# Fitting a helical minibinder to a haloarchaeal peroxiredoxin

A protein surface that mixes oily side chains, charges and exposed backbone poses an awkward chemical problem. A binder has to cover the hydrophobic parts while replacing the hydrogen bonds that the polar groups would otherwise make with water. The site considered here, on a peroxiredoxin from unclassified Halobacteriales, was a surface of this kind, formed mostly by loops and helices.

The target sequence, possibly one domain of the protein: MISEGDTIPSVTQPLVGEEIAPVSVRSLSDGPLVLAFFPGAFTSVCTHEMASLDERHDELIPAGGRLVGVSVDAPFALRAFRDELELSFALLSDSTRELVRACELTTDHEAVGVDEIAQRAVVVADSTGTVSYVDVVAPSTEPDYDALLAAVAATN

The starting 90-residue minibinder: SDELEEFAERRREMRERFRERIERIRDGNPSSFSSSSDALSELTERLFDLLDEVEGEPPDDEEELFNYELKFSRAMNAYLDRFEEILENQ

The two are predicted to dock like this:
């Protein structure tokens, strides 16, 4: 499982913002990077989490930093989700699972035949791509937003 | 039980948002649906069948509700991919 001191993986995936385009995860930010992993678009807890992060967007992201949501949803599903919530930050489509596998942040829901989706987690990395904070929570639990704010403030 | 009522309300809201989104897609792209394959109509029908499946009793706990919501999430993923594929062939 990804932890403090690890380097953000060198993975390219579609970034869903005003447009959809492939980006390297390592080049998402010139400053602190917050990756908010979530199990799936259009679910209640994920909807609440993304809206909660959007409310805190300015506080979370110091100058030069960036917040990006990550799930294994396809790019067009993430576009619809982002549009519905009117999010001010981009979402990264890890539909191939390359990023969630490299971070070891996968979970299976065999009861409904849904496997290898993202765990709910928040990963903060500094401007060099070194992880400074990780919070992994249960699928039905939102992350600790106060702890996240403190972690970002302490990250260069 | 207050938690179960909250889940039921969130589920109804999610169903209505999915239904509204599908209706907007169809209404905004009439030529795509008039020329679309049976596959897109079939996906739409299955998506509405899934949305109606829980009209009976709500899930007993948060894990069951979450799993149910994931099924809809994956179905919406498949629907939107297929819809965009049809648009690209226009």
């Amino acid at each position: 499982m990804i932890s403090e001191g690890d380097t953000i993986p060198s993975v390219t995936q579609p970034l869903v913002g005003e447009e959809i385009a492939p980006v390297s995860v390592r080049s998402l930010s010139d400053g602190p990077l917050v990756l908010a992993f979530f199990p799936g678009a259009f679910t209640s807890v994920c909807t609440h989490e993304m809206a909660s992060l959007d409310e805190r967007h300015d506080e979370l992201i110091p100058a030069g930093g960036r917040l990006v949501g990550v799930s294994v949803d396809a790019p067009f599903a993430l576009r619809a989700f982002r549009d519905e919530l009117e999010l001010s930050f981009a979402l990264l489509s890890d539909s191939t699972r390359e990023l969630v596998r490299a971070c070891e942040l996968t979970t299976d829901h065999e009861a409904v035949g849904v496997d290898e989706i993202a765990q709910r987690a928040v990963v903060v990395a500094d401007s060099t791509g070194t992880v400074s904070y990780v919070d992994v929570v249960a699928p039905s639990t939102e992350p600790d937003y106060d702890a996240l704010l403190a972690a970002v403030a302490a990250t260069n | 039980s207050d938690e179960l009522e909250e889940f039921a309300e969130r589920r109804r809201e999610m169903r209505e948002r999915f239904r509204e989104r599908i209706e907007r897609i169809r209404d905004g792209n009439p030529s795509s649906f008039s020329s679309s394959s049976d596959a897109l109509s079939e996906l739409t029908e299955r998506l509405f069948d899934l949305l109606d499946e829980v009209e009976g009793e709500p899930p007993d706990d948060e894990e069951e509700l979450f799993n149910y919501e994931l099924k809809f999430s994956r179905a919406m993923n498949a629907y939107l991919d297929r819809f965009e594929e049809i648009l690209e062939n226009q």

Nothing was measured in a lab, so every structure and outcome below is a computational prediction.

In the starting model, the binder's third helix lay across the target from Pro139 to Phe76, while its first helix touched the target's Phe42, Ala80 and Glu84. Each variant was built on the current lead, the best design up to that point, and compared with it.

## Phe7Ala

With Phe7Ala in the binder, predicted binding was essentially untouched. Neither the phenylalanine nor the alanine made steady contact with the target from this spot in the first helix, so there was apparently little to lose. The starting design remained the current lead.

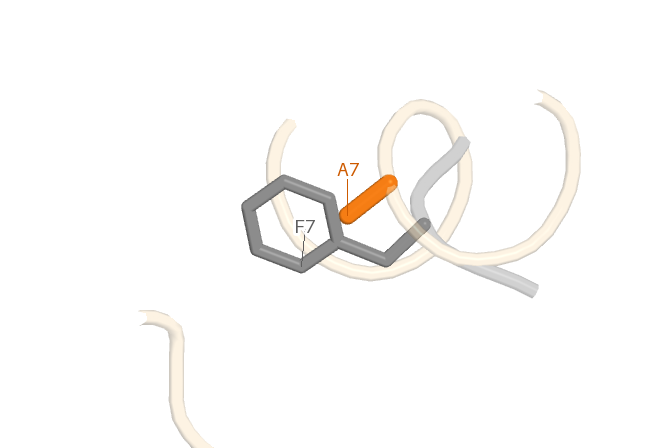
Phe7Ala, with no target residue near enough to draw; close-ups show the old side chain in gray, the new one in orange and target residues in blue. The close-ups each come from a single predicted structure, whose polar contacts are dashed; the text counts only contacts that most of the models share.

## Ser73Arg

Following Ser73Arg, the binder was expected to bind far less tightly. Its Ser73, in the third helix, had hydrogen-bonded to the backbone of the target's Ala41, and the arginine variant could not be placed reliably on the target. A serine reaches backbone only at close range, which probably left no room for arginine.

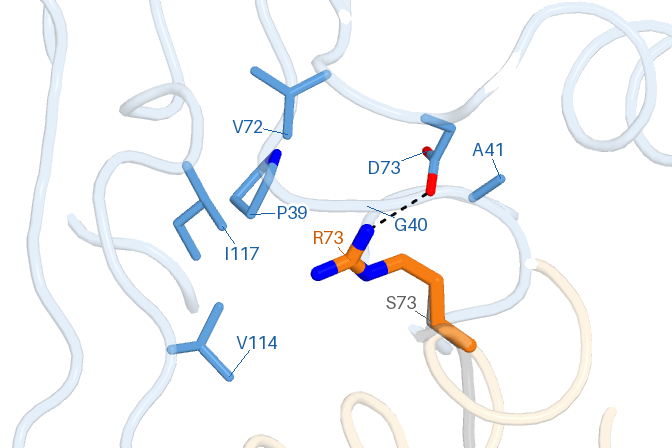
Ser73Arg beside target residues including Gly40, Ala41 and Asp73.

## Glu62Leu

Glu62Leu was evaluated next, and the prediction was strongly unfavorable. The binder's Glu62, in the third helix, had only grazed the target's Ser140, yet with leucine no dependable binding arrangement emerged. So light a contact did not explain so large an effect.

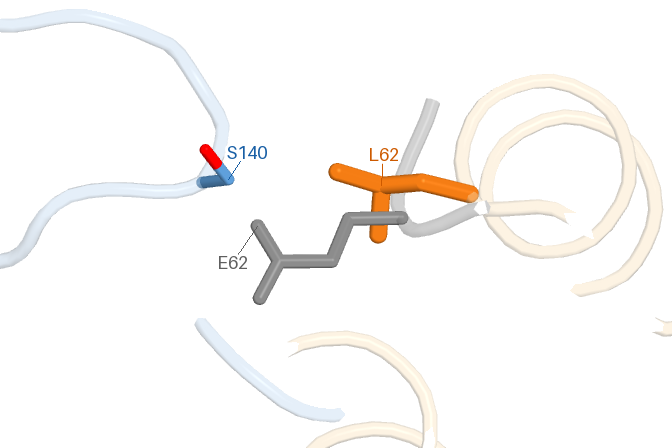
Glu62Leu beside the target's Ser140.

## Phe66Val and Asn77Asp

Making Phe66Val and Asn77Asp together severely compromised predicted binding, leaving the binder's position uncertain. In its third helix, Phe66 had rested against the target's Pro39, His109 and Pro139. Asn77 had hydrogen-bonded to the target's Asp73 and the backbone of Ala74.

Valine lacks the reach of an aromatic ring, and aspartate would replace a hydrogen-bond donor with a negative charge facing another. Either could have been responsible.

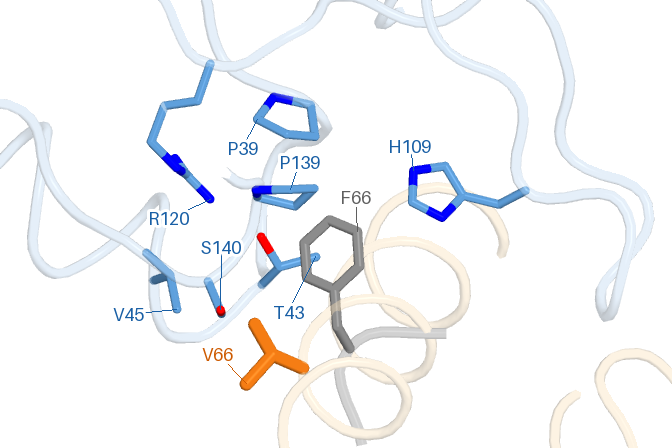
Phe66Val among target residues including Pro39, His109 and Pro139.

## Glu57Ala

After Glu57Ala, the binder was predicted to bind more tightly. This loop position had no steady contact with the target before or after, but elsewhere the binder's Arg24 gained a salt bridge to the target's Glu84. The benefit was presumably indirect, perhaps from shedding negative charge or from a small shift in the binder. This variant became the current lead.

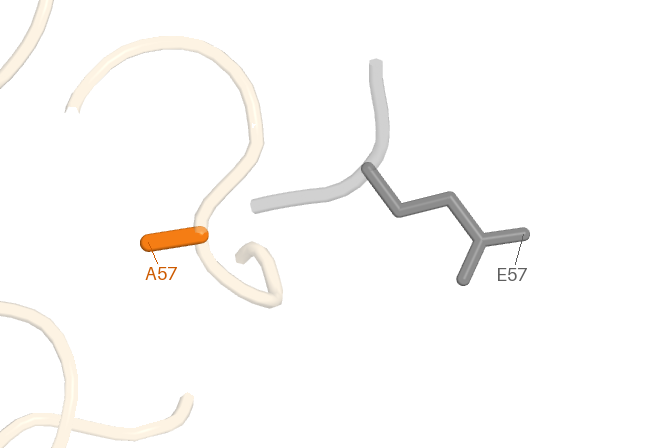
Glu57Ala, with no target residue near enough to draw.

## Asn77His and Glu84Val

The computed verdict on Asn77His with Glu84Val was strongly unfavorable, and no convincing complex formed in the model. The binder's Asn77 had hydrogen-bonded to the target's Asp73 and Ala74. Its Glu84, farther along the third helix, had leaned on the target's Phe76 and formed a salt bridge with Arg79. Histidine may have been too bulky, and valine cannot pair with a charge, but the two effects could not be separated.

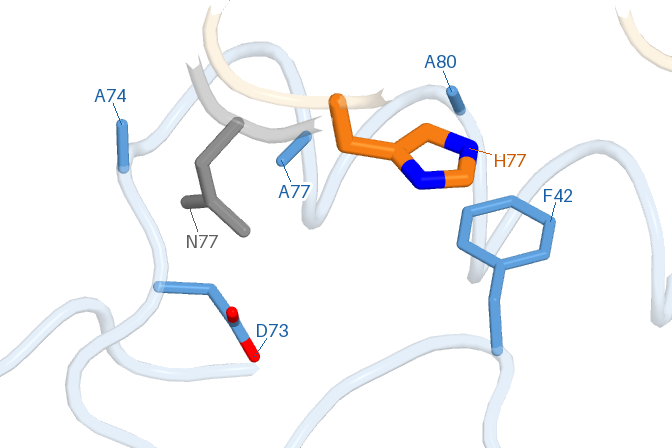
Asn77His near the target's Asp73, Ala74 and Ala77.

## Glu69Ile

With Glu69Ile, modelled binding was badly compromised and the binder had no clear placement. Its Glu69, in the third helix, had nestled against the target's Thr43 and Ser44, hydrogen-bonding to both the side chain and backbone of Ser44. A carboxylate suits hydroxyl and backbone NH donors, whereas isoleucine would likely leave them without a partner.

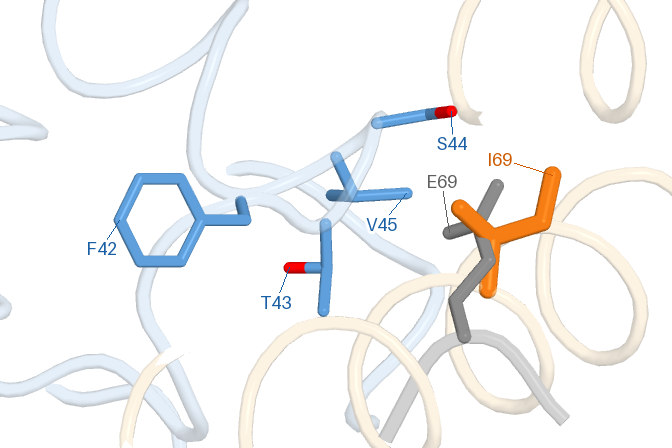
Glu69Ile beside the target's Phe42, Thr43, Ser44 and Val45.

## Glu69Ser

Following Glu69Ser, the binder was expected to bind much less tightly, again without a trustworthy docked structure. Serine can form hydrogen bonds, but it is short and uncharged. Together with the isoleucine result, this suggested that the target's Ser44 needed an acceptor with glutamate's reach or charge.

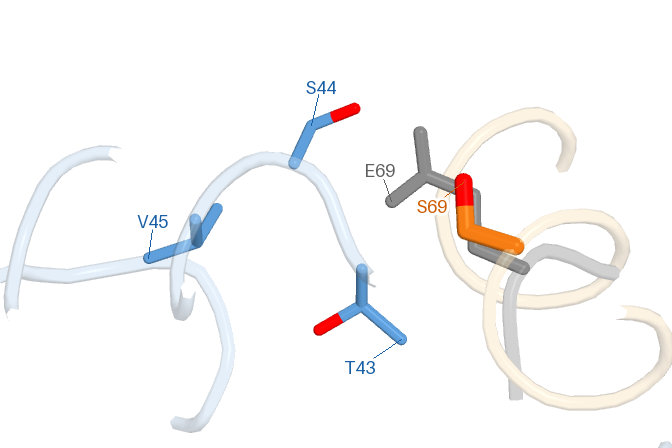
Glu69Ser beside the target's Thr43, Ser44 and Val45.

## Phe18Val and Asp81Thr

Phe18Val and Asp81Thr were evaluated together, and the prediction was strongly favorable. In the binder's first helix, Val18 touched the target's Phe42, as Phe18 had. In the third, Thr81 only brushed the target's Ala74 and Phe76, as Asp81 had.

The differences lay elsewhere. The binder's Phe7 now settled against the target's Ser44 and Val45, although its Asn67 lost a hydrogen bond to the target's His109 and its Glu6 approached the target's like-charged Glu55. A smaller residue at 18 may have let the first helix sit closer, and removing an acid at 81 may also have helped. Neither was tested alone, and both were carried into the new current lead.

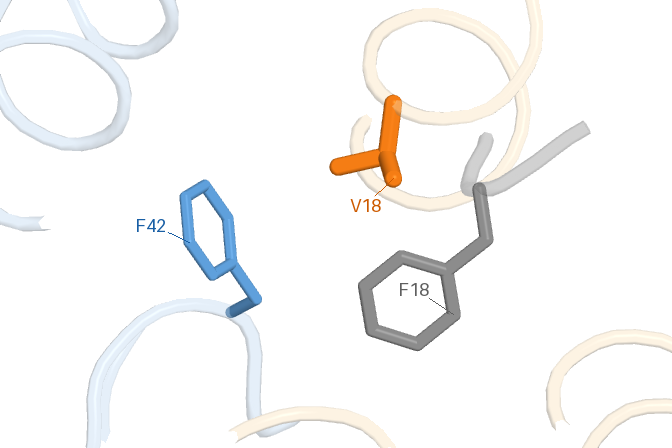
Phe18Val beside the target's Phe42.

## Leu80Met

With Leu80Met, predicted binding was compromised. The binder's Leu80, in the third helix, had fitted against the target's Phe42, Phe76 and Ala77. Methionine kept the latter two and reached Ala80, but gave up Phe42. The binder's Arg10 also lost hydrogen bonds to the target's His48 and Ser52. Branched leucine seemed to fill this hydrophobic patch better than a flexible, unbranched chain.

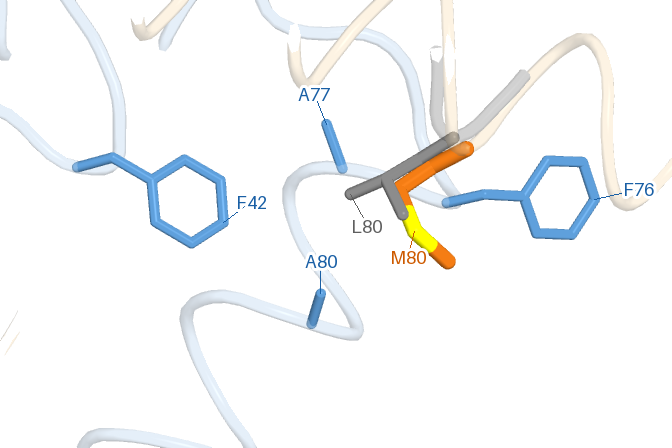
Leu80Met among the target's Phe42, Phe76, Ala77 and Ala80.

## Glu64Ile and Asn67Gln

Following Glu64Ile and Asn67Gln, the binder was expected to bind about as tightly as the current lead. Both sat in the third helix. Position 64 stayed clear of the target, and Gln67 lay against the target's Val112 just as Asn67 had. Neither substitution was kept.

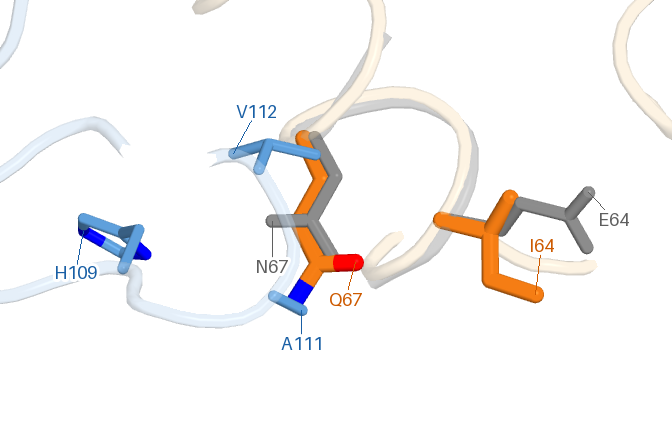
Asn67Gln and Glu64Ile, with the target's His109, Ala111 and Val112.

## Phe7Ala in the current lead

Phe7Ala was evaluated again, and this time the prediction was unfavorable. The binder's Phe7 now lay on the target's Ser44, Val45 and His48, and alanine reached none of them. The binder's Arg10 also lost its hydrogen bond to the target's Ser52. A ring that had been dispensable at the start apparently mattered once it had joined the interface.

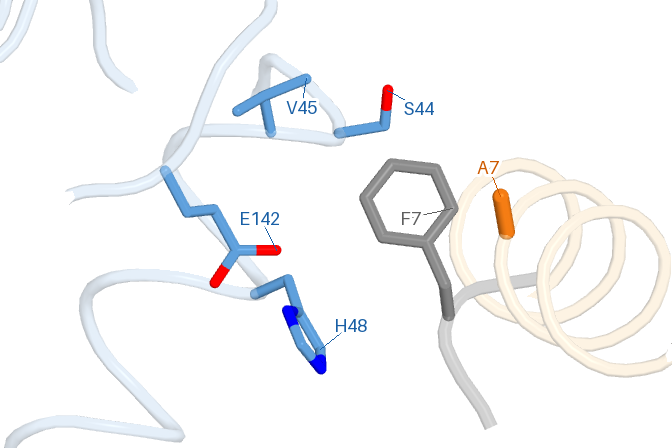
Phe7Ala near the target's Ser44, Val45 and His48.

## Asn67Gln

Made alone, Asn67Gln reduced predicted binding. Glutamine preserved the contact with the target's Val112, but the binder's distant Arg10 lost its hydrogen bonds to the target's His48 and Ser52. The longer side chain may have nudged the binder's position. The contacts did not explain why the same substitution had been tolerated alongside Glu64Ile.

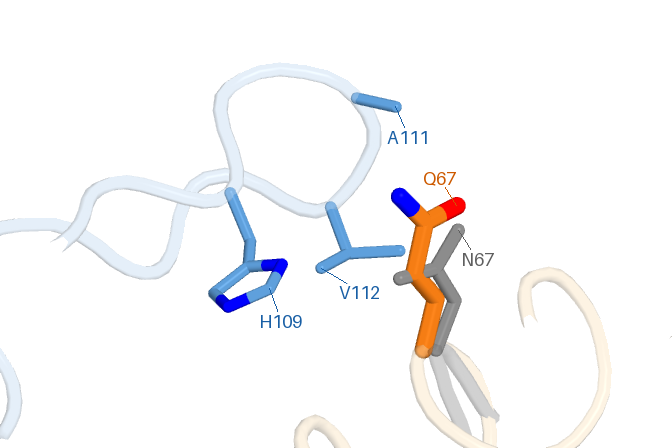
Asn67Gln near the target's His109, Ala111 and Val112.

## Arg21Lys and Glu69Asp

Following Arg21Lys and Glu69Asp, the binder was expected to bind far less tightly. Its Arg21, in the first helix, had touched the target's Ala80 and formed a salt bridge with Glu84, which lysine merely grazed. Asp69 retained the hydrogen bonds to the target's Ser44 but no longer packed against that residue, and the binder's Arg10 lost its hold on the target's Ala51 and Ser52. Preserving charge was apparently not enough, though neither substitution could be singled out.

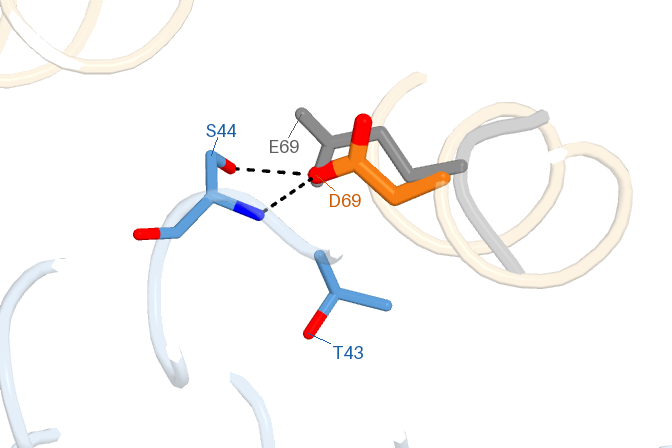
Glu69Asp beside the target's Thr43 and Ser44.

## Asn67His and Glu84Met

The computed verdict on Asn67His with Glu84Met was strongly unfavorable. The binder's His67 still touched the target's Val112, and its Met84 still touched Phe76, but the salt bridge to the target's Arg79 was gone. So were the hydrogen bonds from the binder's Arg10 to the target's His48 and Ser52. Lost charge pairing and extra bulk at 67 were both plausible causes.

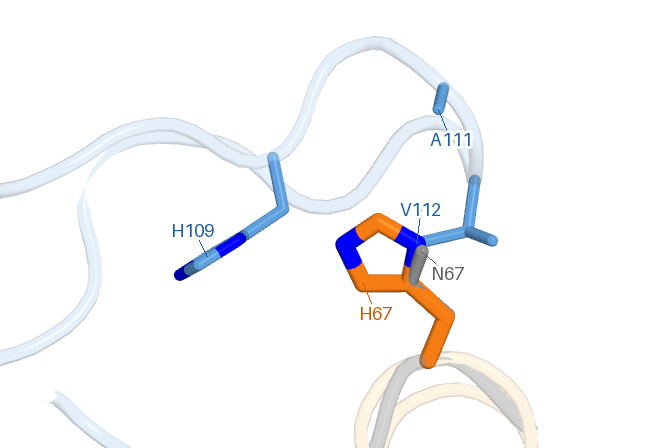
Asn67His near the target's His109, Ala111 and Val112.

## Arg11Leu

With Arg11Leu, modelled binding was compromised. The binder's Arg11, in the first helix, had rested on the target's Ser44, while leucine made no steady contact. The binder's Phe7 also came away from the target's Ser44 and Val45, suggesting that the long arginine had helped seat this end of the helix.

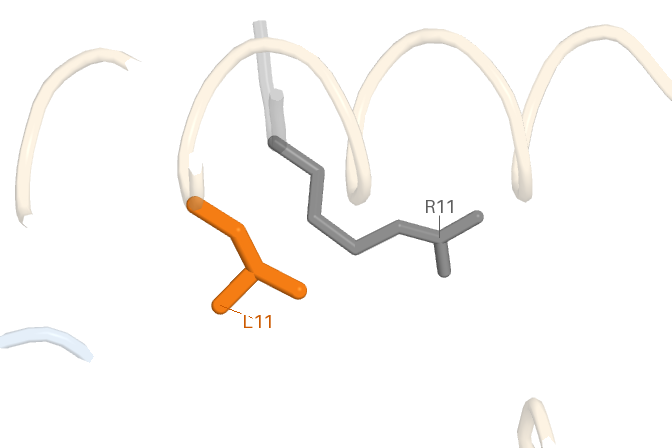
Arg11Leu, with no target residue near enough to draw.

## Glu62Phe

After Glu62Phe, the binder was predicted to bind much less tightly and could not be positioned with confidence. Its Glu62 had by now been packing against the target's Ser140. Since leucine had also fared poorly, this position seemed to disfavor hydrophobic residues, although the modest contact did not fully explain why.

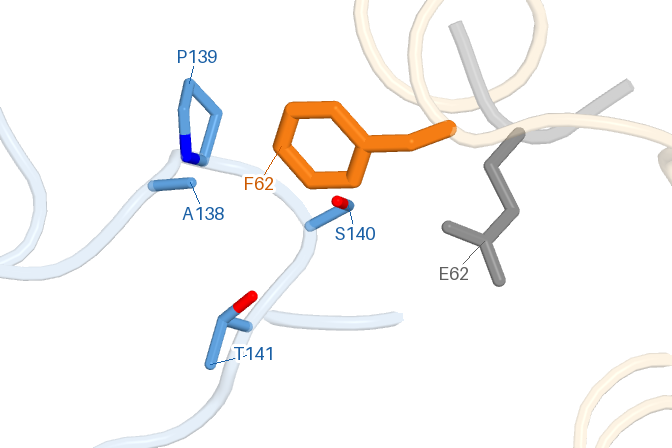
Glu62Phe near the target's Ala138, Pro139, Ser140 and Thr141.

## Arg10Gln

Arg10Gln was evaluated, and the prediction was unfavorable. From the first helix, the binder's Arg10 had hydrogen-bonded to the target's His48 and Ser52, packed against His48 and Ala51, and formed a salt bridge with Glu55. Glutamine kept only the packing on His48. Being shorter and neutral, it probably could not span these partners or complement the acid.

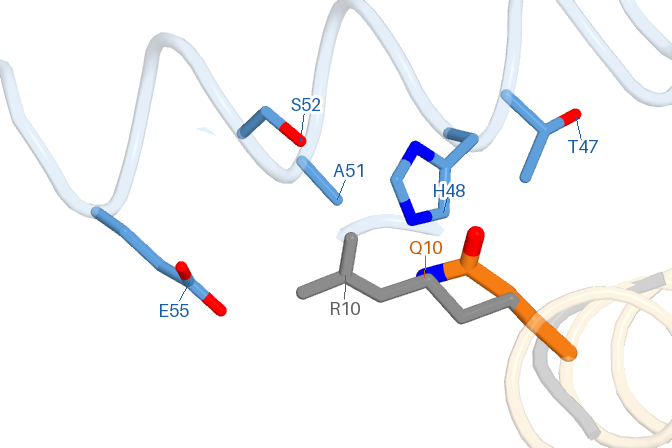
Arg10Gln facing the target's His48, Ala51, Ser52 and Glu55.

## What this target wants from a binder

The best design carried Phe18Val, Glu57Ala and Asp81Thr. It was predicted to bind far better than the starting design, with a confidently modelled interface.

Its sequence: SDELEEFAERRREMRERVRERIERIRDGNPSSFSSSSDALSELTERLFDLLDEVEGAPPDDEEELFNYELKFSRAMNAYLTRFEEILENQ

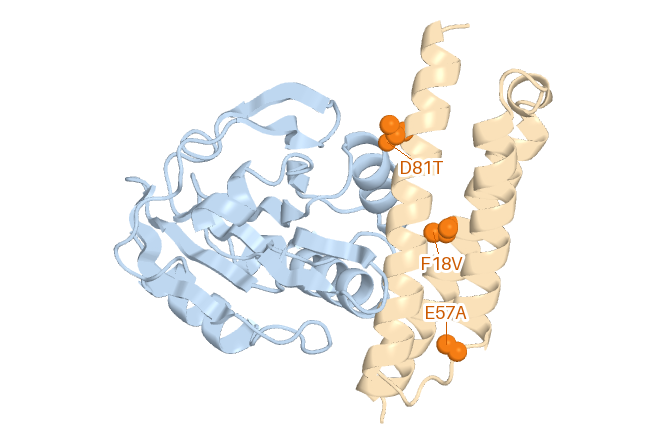
The final complex, with the target in pale blue, the binder in pale orange and the side chains changed from the start as orange spheres.

Along the binder's third helix, the predictions favored glutamate at 69 for the target's Ser44, a small hydrogen-bonding residue at 73 for the Ala41 backbone, and leucine at 80 for Phe42 and Phe76. Glutamate at 62 and asparagine at 67 were best left alone. The binder's Phe66, Asn77 and Glu84 also looked worth keeping for their aromatic packing, hydrogen bonds and salt bridge, respectively, though they were changed only in pairs.

Along the first helix, the predictions favored an aromatic ring at 7 against the target's Val45 and His48, arginine at 10 for His48, Ser52 and Glu55, and arginine at 11 against Ser44. The binder's arginines at 17, 21 and 24 complemented the target's Glu84. Valine at 18 was favored in combination with threonine at 81, as was alanine in the loop at 57.

The models argued against bulk at binder position 73, hydrophobic residues at 62 or 69, and shortening the side chains at 7, 10 and 11. Even conservative swaps called for caution, since several coincided with the binder's Arg10 losing hydrogen bonds at a distant part of the interface.